A tryptophan on a beta strand stood out at this site on the target, a cupin domain protein annotated as an (S)-ureidoglycine aminohydrolase. The binder was a nanobody, numbered here sequentially along its chain. All structures and binding effects below were computed, and none was observed in an experiment.

Target: MVARRTRSQVQVQASSAKAAMKIVVQRNPAEDVLKAKGVRSWPTWGCGVSKFPWTYQENETCYVLEGDVIVTPNGGEPVQIKAGDMATFPAGMSCTWDVKAPINKHYNFH

Starting nanobody: QVQLVESGGGLVQPGRSLRLSCAASGYISSDYMTAWYRQAPGKQRELVASIVGDDSTHYADSVKGRFTISRDNGKNTVYLQMNSLKPEDTAVYYCNVPGLGYWGQGTQVTVSS

A model of the two together, with the target as the first chain:
């Protein structure tokens, strides 16, 4: 997966502006929001305390069941995501996952 | 750039085993996660197993206890040992290094009598 640039001579700047990709976080959404999206039927994934790079090929929405992670988009600000949060990661975003407490989450690629 | 090649798929009867290999054409630091995904027709892709760092592993609930991910750094290869295969495990299996965006072409696993 590679972020696609549409044009521009300033490839670094255009890549940064195009990759002004943001993690969208909804804190503690109500159960009816989760039910409407079918969140609890999505597969799960997790890992222990660790730190690793990640590049999203597809959009991902996840709902964190347990854990605490700081996700830092390349060139962007760190975002804490923890149990009870729902987050959407845009396709093309490269980031670093810094898992502070073992995480378990539902996820959906779209 | 590094290429990933999956191998080891095939048609097997339920209860049998297969070992998938994900061979990289060059060195990939263990700081990068390597993951196995699978996708059955009409379904979304799911993470099956992952390994990062010094043997930090994770497995989907549907395969826990049956599948084992491992790494042989000397061969630049990550393996997925799949035991006690079920029809529900039928899918194309892909390896991926998410931090680098490297994907293999996939290998078909079909579990059927």

That tryptophan, target Trp45, lay against binder Met33, Leu47 and His58. Nearby, the binder's CDR3 backbone hydrogen-bonded to target Thr55, and its framework Arg45 formed a salt bridge with target Glu58. Each variant was built on the best design so far, called the reference, and compared with it.

The first variant combined D31E and Y32D in CDR1 with G99A in CDR3. Binder Asp31 had grazed target Lys51, Phe52 and Pro53, Tyr32 had rested on target Pro53, and the Gly99 backbone had bonded to target Thr55. Predicted affinity fell far below the reference. No reliable binding arrangement emerged. Replacing an aromatic ring with a charge beside proline may have been costly, but the substitutions were not tested separately.

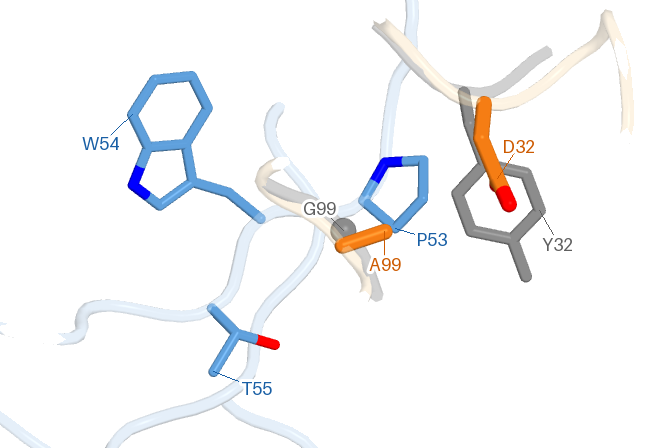
G99A and Y32D near target Pro53, Trp54 and Thr55, with old side chains gray, new ones orange and target residues blue. In every panel, a dashed line is a polar contact in that particular model; some don't hold up in repeat predictions, and the text doesn't count them.

Next came D31S and G99A, with V52I and D54E in CDR2. Binder Asp31 and Gly99 had the contacts just described, Val52 had leaned on target Phe52, and Asp54 had no stable partner. Following these substitutions, the binder was predicted to bind more weakly. Ile52 still met target Phe52, and Ala99 added packing on target Pro53. However, binder Met33 left target Phe52 and binder Trp103 left target Gln57, losses that may have outweighed the gain.

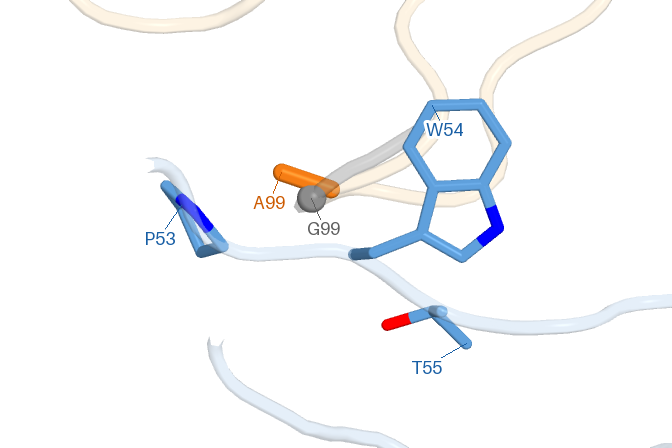
G99A beside target Pro53, Trp54 and Thr55.

Another variant joined V52I and G99A to S50N and S56N in CDR2. Binder Ser50 had hydrogen-bonded to target Trp45, while Ser56 only brushed target Gly48. The modelled interface was much more stable, and this variant became the reference. Binder Asn50 and Asn56 bonded to the backbone of target Gly46 and Val49, respectively. Ile52 stayed on target Phe52, and Ala99 met target Pro53 while keeping its bond to Thr55. Binder Met33 also reached target Cys47 and Gly101 bonded to target Gln57, although binder Gln44 lost its hydrogen bonds. Asparagine's longer amide side chain plausibly suited the exposed target backbone, but no substitution could be credited alone.

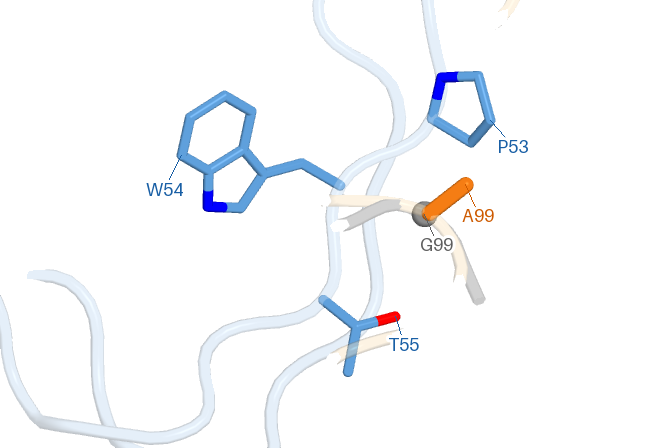
G99A with target Pro53, Trp54 and Thr55.

M33A in CDR1 was then combined with P98E and Y102I in CDR3. Binder Met33 had covered target Trp45, Cys47 and Phe52. Pro98 had rested on target Trp54 and paired with the Thr55 backbone, while Tyr102 had no lasting contact. The prediction placed this variant far below the reference. Glu98 kept the proline's contacts, but Ala33 touched only target Trp54, and both CDR2 asparagines lost their bonds. A methyl group was probably too small for the space methionine had filled.

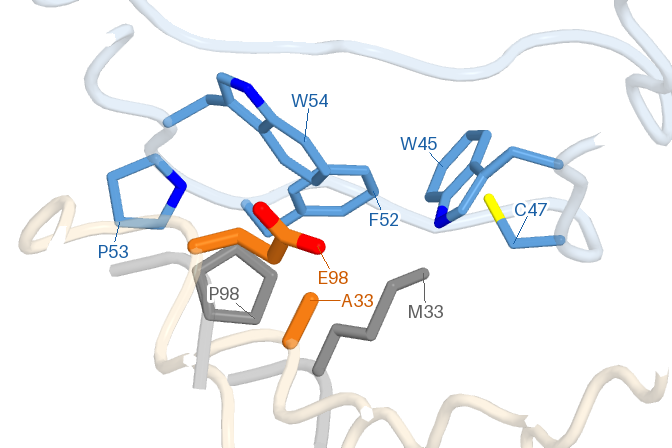
P98E and M33A among target Trp45, Cys47, Phe52, Pro53 and Trp54.

Y32H, G101Q and Y102F followed. Binder Tyr32 had lain on target Pro53, the Gly101 backbone had bonded to target Gln57, and Tyr102 had lacked a regular partner. The computed interaction lost much of its strength. His32 stayed on target Pro53, and Gln101 packed against target Thr55 and Gln57, bonding to the Thr55 backbone. The former bond to Gln57 disappeared, as did binder Met33's contact with target Cys47. Giving up a flexible glycine may have disturbed the fit of CDR3.

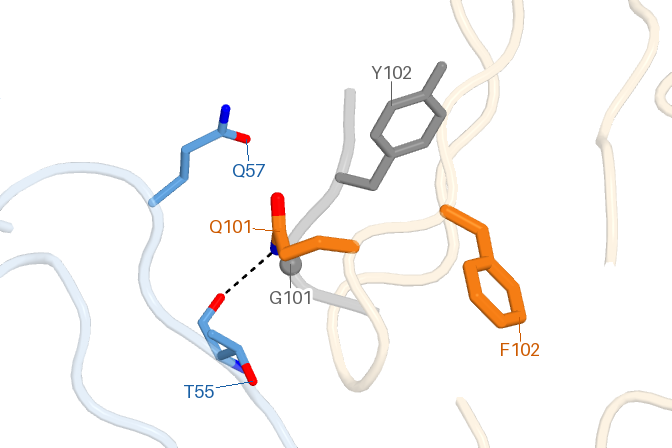
G101Q and Y102F near target Thr55 and Gln57.

Y102F was also tried alone, removing the hydroxyl from a binder residue with no persistent target contact. The binder was expected to be neither tighter nor looser, and the reference stayed. Phe102 just skimmed target Gln57. The hydroxyl apparently mattered little, which pointed to Y32H, G101Q or both in the preceding loss.

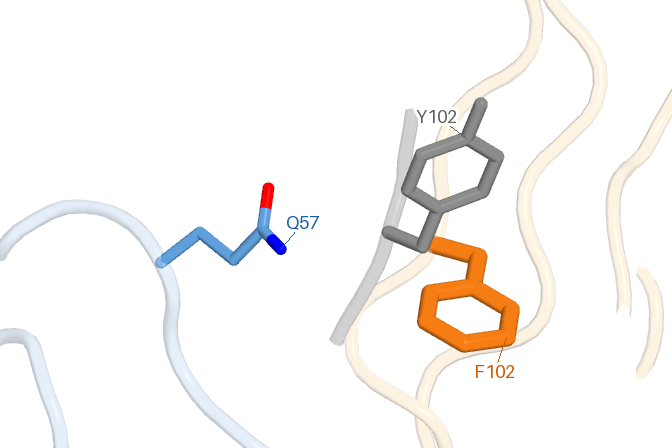
Y102F beside target Gln57.

The next variant carried D31E, Y32E, N50T and N56H. Binder Asp31 had lightly touched target Lys51 and Phe52, Tyr32 had covered target Pro53, and the asparagines had bonded to the backbone of target Gly46 and Val49. Predicted affinity was greatly diminished. The complex could not be modelled with confidence. Shorter threonine and bulkier histidine may have been unable to reproduce the amide bonds, and an acid had again replaced the ring at binder position 32.

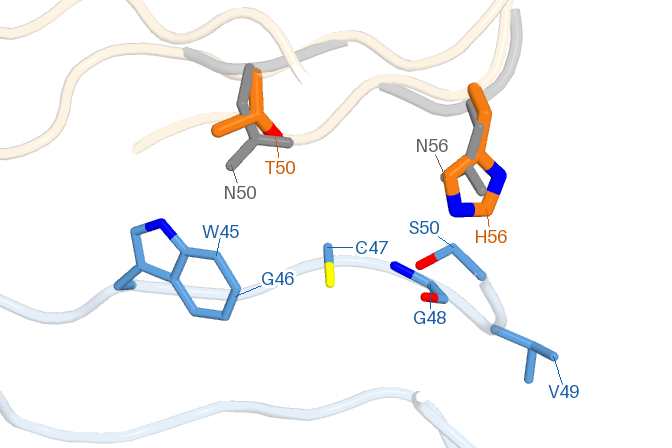
N56H and N50T, laid onto the reference pose, along target Trp45 through Ser50.

M33T put a short, polar, branched side chain where binder methionine had spanned target Trp45, Cys47 and Phe52. Following M33T, modelled binding was far weaker. Thr33 reached only target Trp54, and binder Asn50 lost its bond to target Gly46, although binder Ile52 picked up target Cys47. This single substitution suggested that the aromatic patch needed more nonpolar reach than threonine offered.

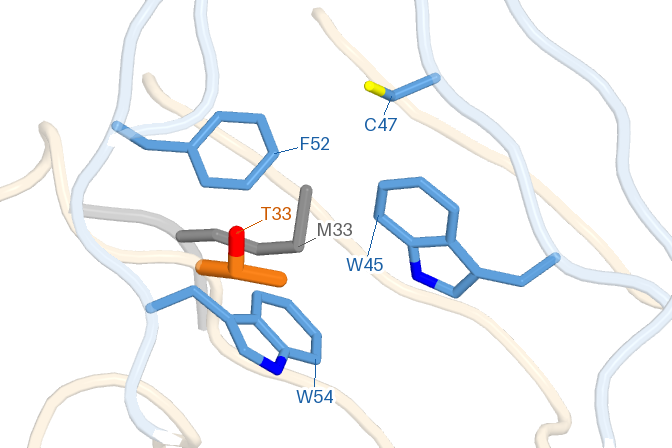
M33T among target Trp45, Cys47, Phe52 and Trp54.

A99S added a hydroxyl to the binder alanine that sat against target Pro53 and bonded through its backbone to Thr55. The interface was predicted to be far less stable. No dependable pose remained to inspect. A hydroxyl pressed against a proline ring would shed water without an obvious bonding partner, which could explain so large an effect from so small a change.

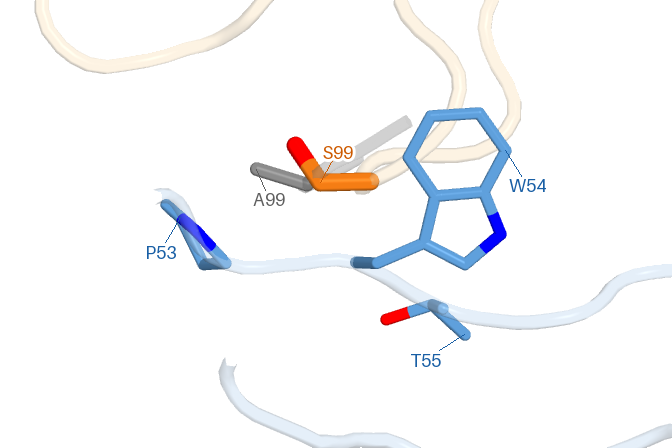
A99S next to target Pro53, Trp54 and Thr55.

M33L exchanged the flexible binder methionine on target Trp45, Cys47 and Phe52 for a branched hydrocarbon of similar size. The computation placed it above the reference, and it was carried forward. Leu33 held target Trp45 and Phe52, while binder Ile52 took over target Cys47 and also met target Ser50. Leucine probably filled the space between the rings with less flexibility to lose, and let its neighbour settle closer.

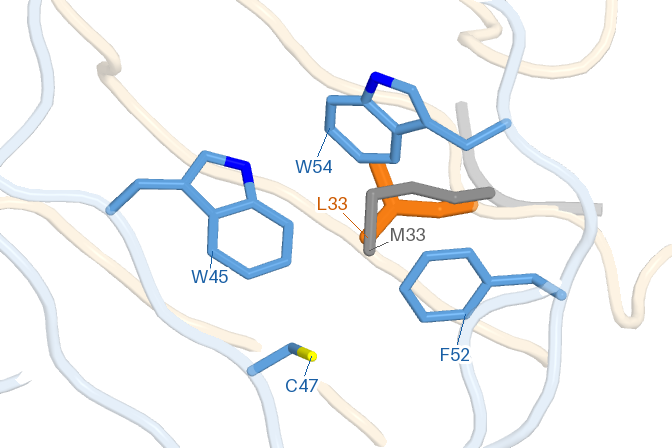
M33L among target Trp45, Cys47, Phe52 and Trp54.

Y32W, L33F, N56D and G101I were introduced together. Binder Tyr32 had rested on target Pro53, and Leu33 on target Trp45 and Phe52. Asn56 by now bonded to the backbone of target Gly48 and Val49, and Gly101 to target Gln57. The predicted interaction weakened sharply, and no trustworthy placement was found. The larger side chains may have crowded the interface, and aspartate lacked the amide's ability to donate hydrogen bonds.

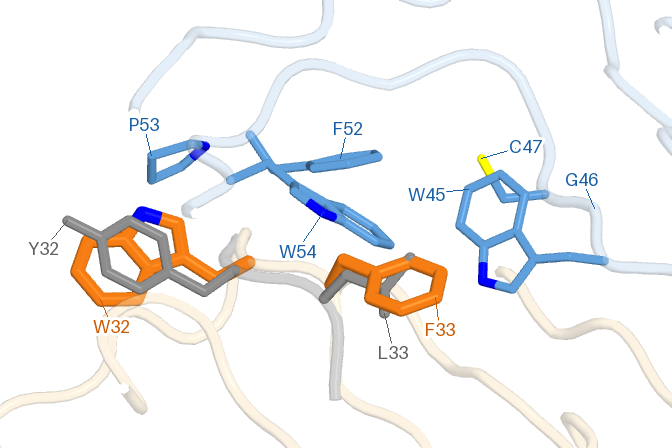
L33F and Y32W, overlaid on the reference pose, near target Trp45, Cys47, Phe52, Pro53 and Trp54.

Then came N56K, P98A, A99K and G101Y. Binder Asn56 had held the backbone of target Gly48 and Val49, while Pro98, Ala99 and Gly101 had followed the target from Pro53 to Gln57. These substitutions were expected to make a much looser binder. The model settled on no convincing complex. Lysine and tyrosine may have been too large for a CDR3 lying so close to the target strand, though the cause could not be isolated.

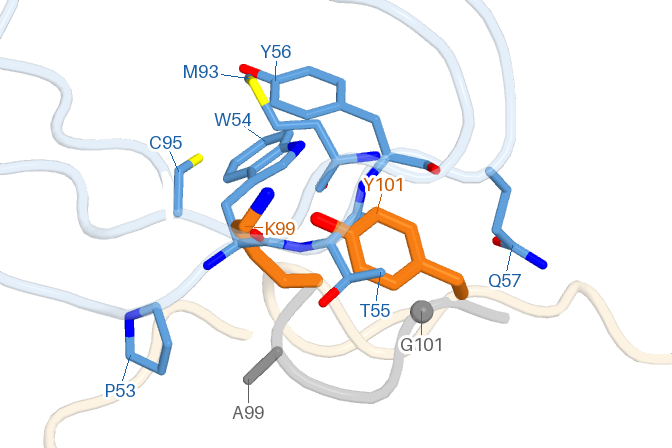
A99K and G101Y, overlaid on the reference pose, near target Pro53 through Gln57, Met93 and Cys95.

L33G, I52L, H58V and Y102R made up another variant. Binder Leu33 and Ile52 had together covered target Trp45, Cys47, Ser50 and Phe52. His58 had bonded to the target Gly46 backbone, and the Tyr102 backbone now reached target Gln57. Computed affinity dropped steeply, leaving the binder's position uncertain. Glycine offered nothing to pack against the aromatic rings and valine had no polar side chain, so either could have contributed.

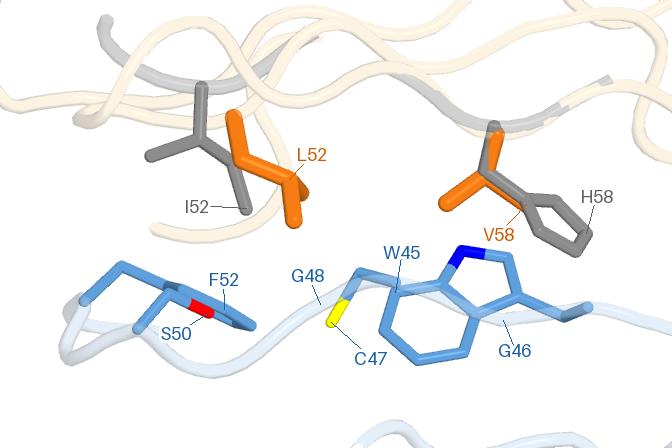
I52L and H58V, laid onto the reference pose, beside target Trp45 through Gly48, Ser50 and Phe52.

D31E, L33P, T34V and P98R were tried next. Binder Asp31 had skimmed target Lys51 and Phe52, and Thr34 had no stable partner. Leu33 had met target Trp45 and Phe52, and Pro98 had met target Trp54 and Thr55. Afterwards, the binder was predicted to bind far more weakly. Arg98 kept the proline's contacts and added target Phe109, but Pro33 touched target Phe52 and Trp54 without reaching Trp45. Binder Asn50 lost its bond to target Gly46, and framework contacts with target Pro43 and Tyr107 vanished. Proline may have been too short and rigid to replace leucine.

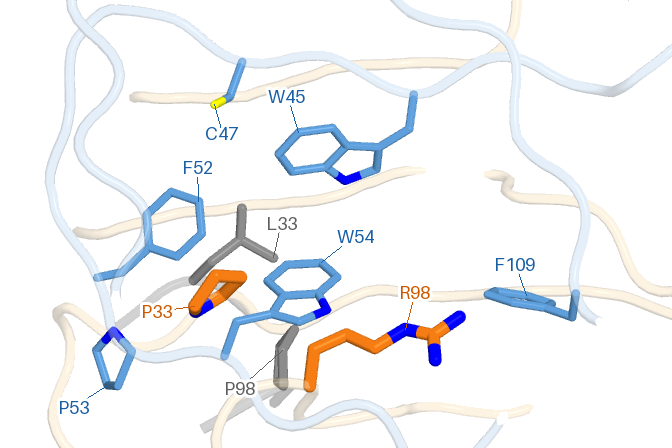
P98R and L33P among target Trp45, Cys47, Phe52, Pro53, Trp54 and Phe109.

A further variant combined L33Y, G101S and Y102S. Binder Leu33 had packed on target Trp45 and Phe52, and the backbones of Gly101 and Tyr102 had bonded to target Gln57. The modelled interface was much less stable. Tyr33 hydrogen-bonded to target Trp45 and packed on it, Phe52 and Trp54. Yet neither serine held the target, and binder Tyr37 and Arg45 lost target Tyr107. The added local contacts apparently did not repay the losses elsewhere.

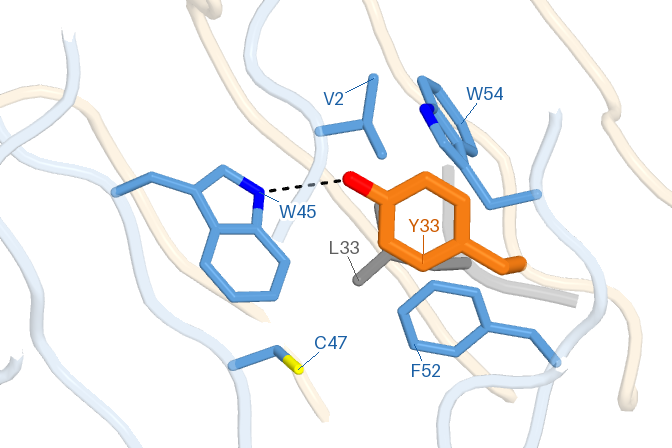
L33Y among target Trp45, Cys47, Phe52 and Trp54.

S30D in CDR1 was combined with L100Y and Y102G in CDR3. Binder Ser30 and Leu100 had no consistent target contact, while the Tyr102 backbone had bonded to target Gln57. The prediction ranked this variant above the reference, which it replaced. Asp30 remained without a partner, Tyr100 grazed target Thr55 and Gln57, and Gly102 only brushed Gln57. Binder Asn56 stopped packing on target Gly48 but kept its hydrogen bonds. These contacts did not explain the gain.

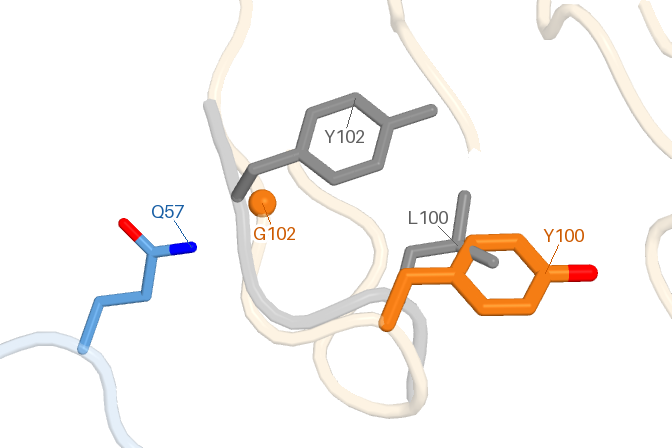
Y102G and L100Y near target Gln57.

That variant was the best overall, with a confidently modelled interface and predicted binding far above the start. It carried S30D, M33L, S50N, V52I, S56N, G99A, L100Y and Y102G.

Final nanobody: QVQLVESGGGLVQPGRSLRLSCAASGYISDDYLTAWYRQAPGKQRELVANIIGDDNTHYADSVKGRFTISRDNGKNTVYLQMNSLKPEDTAVYYCNVPAYGGWGQGTQVTVSS

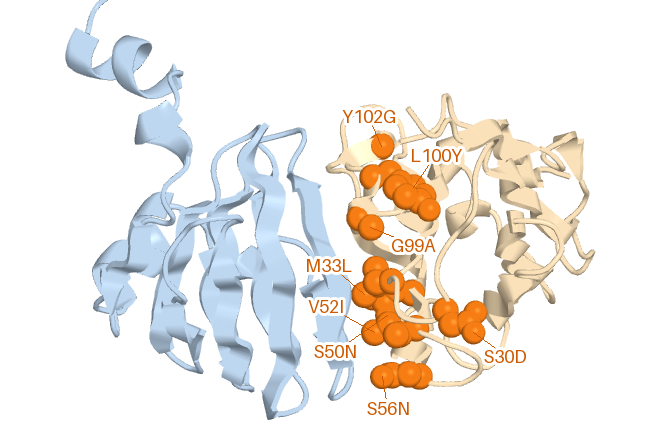
The whole final complex, with the target pale blue, the binder pale orange and side chains that differ from the start as orange spheres.

The predictions favored a medium-sized aliphatic residue, preferably leucine, at binder position 33 against target Trp45 and Phe52, and alanine over serine at binder position 99 against target Pro53. These lessons rested on single substitutions. Combined substitutions gave less direct support for binder Ile52 beside target Cys47 and Phe52, and for asparagines at binder positions 50 and 56 bonding to the target backbone from Gly46 to Val49.

The favored designs also kept binder Tyr32 on target Pro53, His58 on target Gly46, and Pro98 and Gly101 along target Trp54, Thr55 and Gln57. The framework completed the interface, with binder Arg45 paired to target Glu58 and binder Tyr37, Leu47 and Trp103 around target Tyr107 and Phe109. Binder position 102 tolerated change. The predictions argued against polar side chains at binder position 99 and short ones at 33 and, less certainly, against aromatic rings at 33, acids at 32 and any side chain at 101.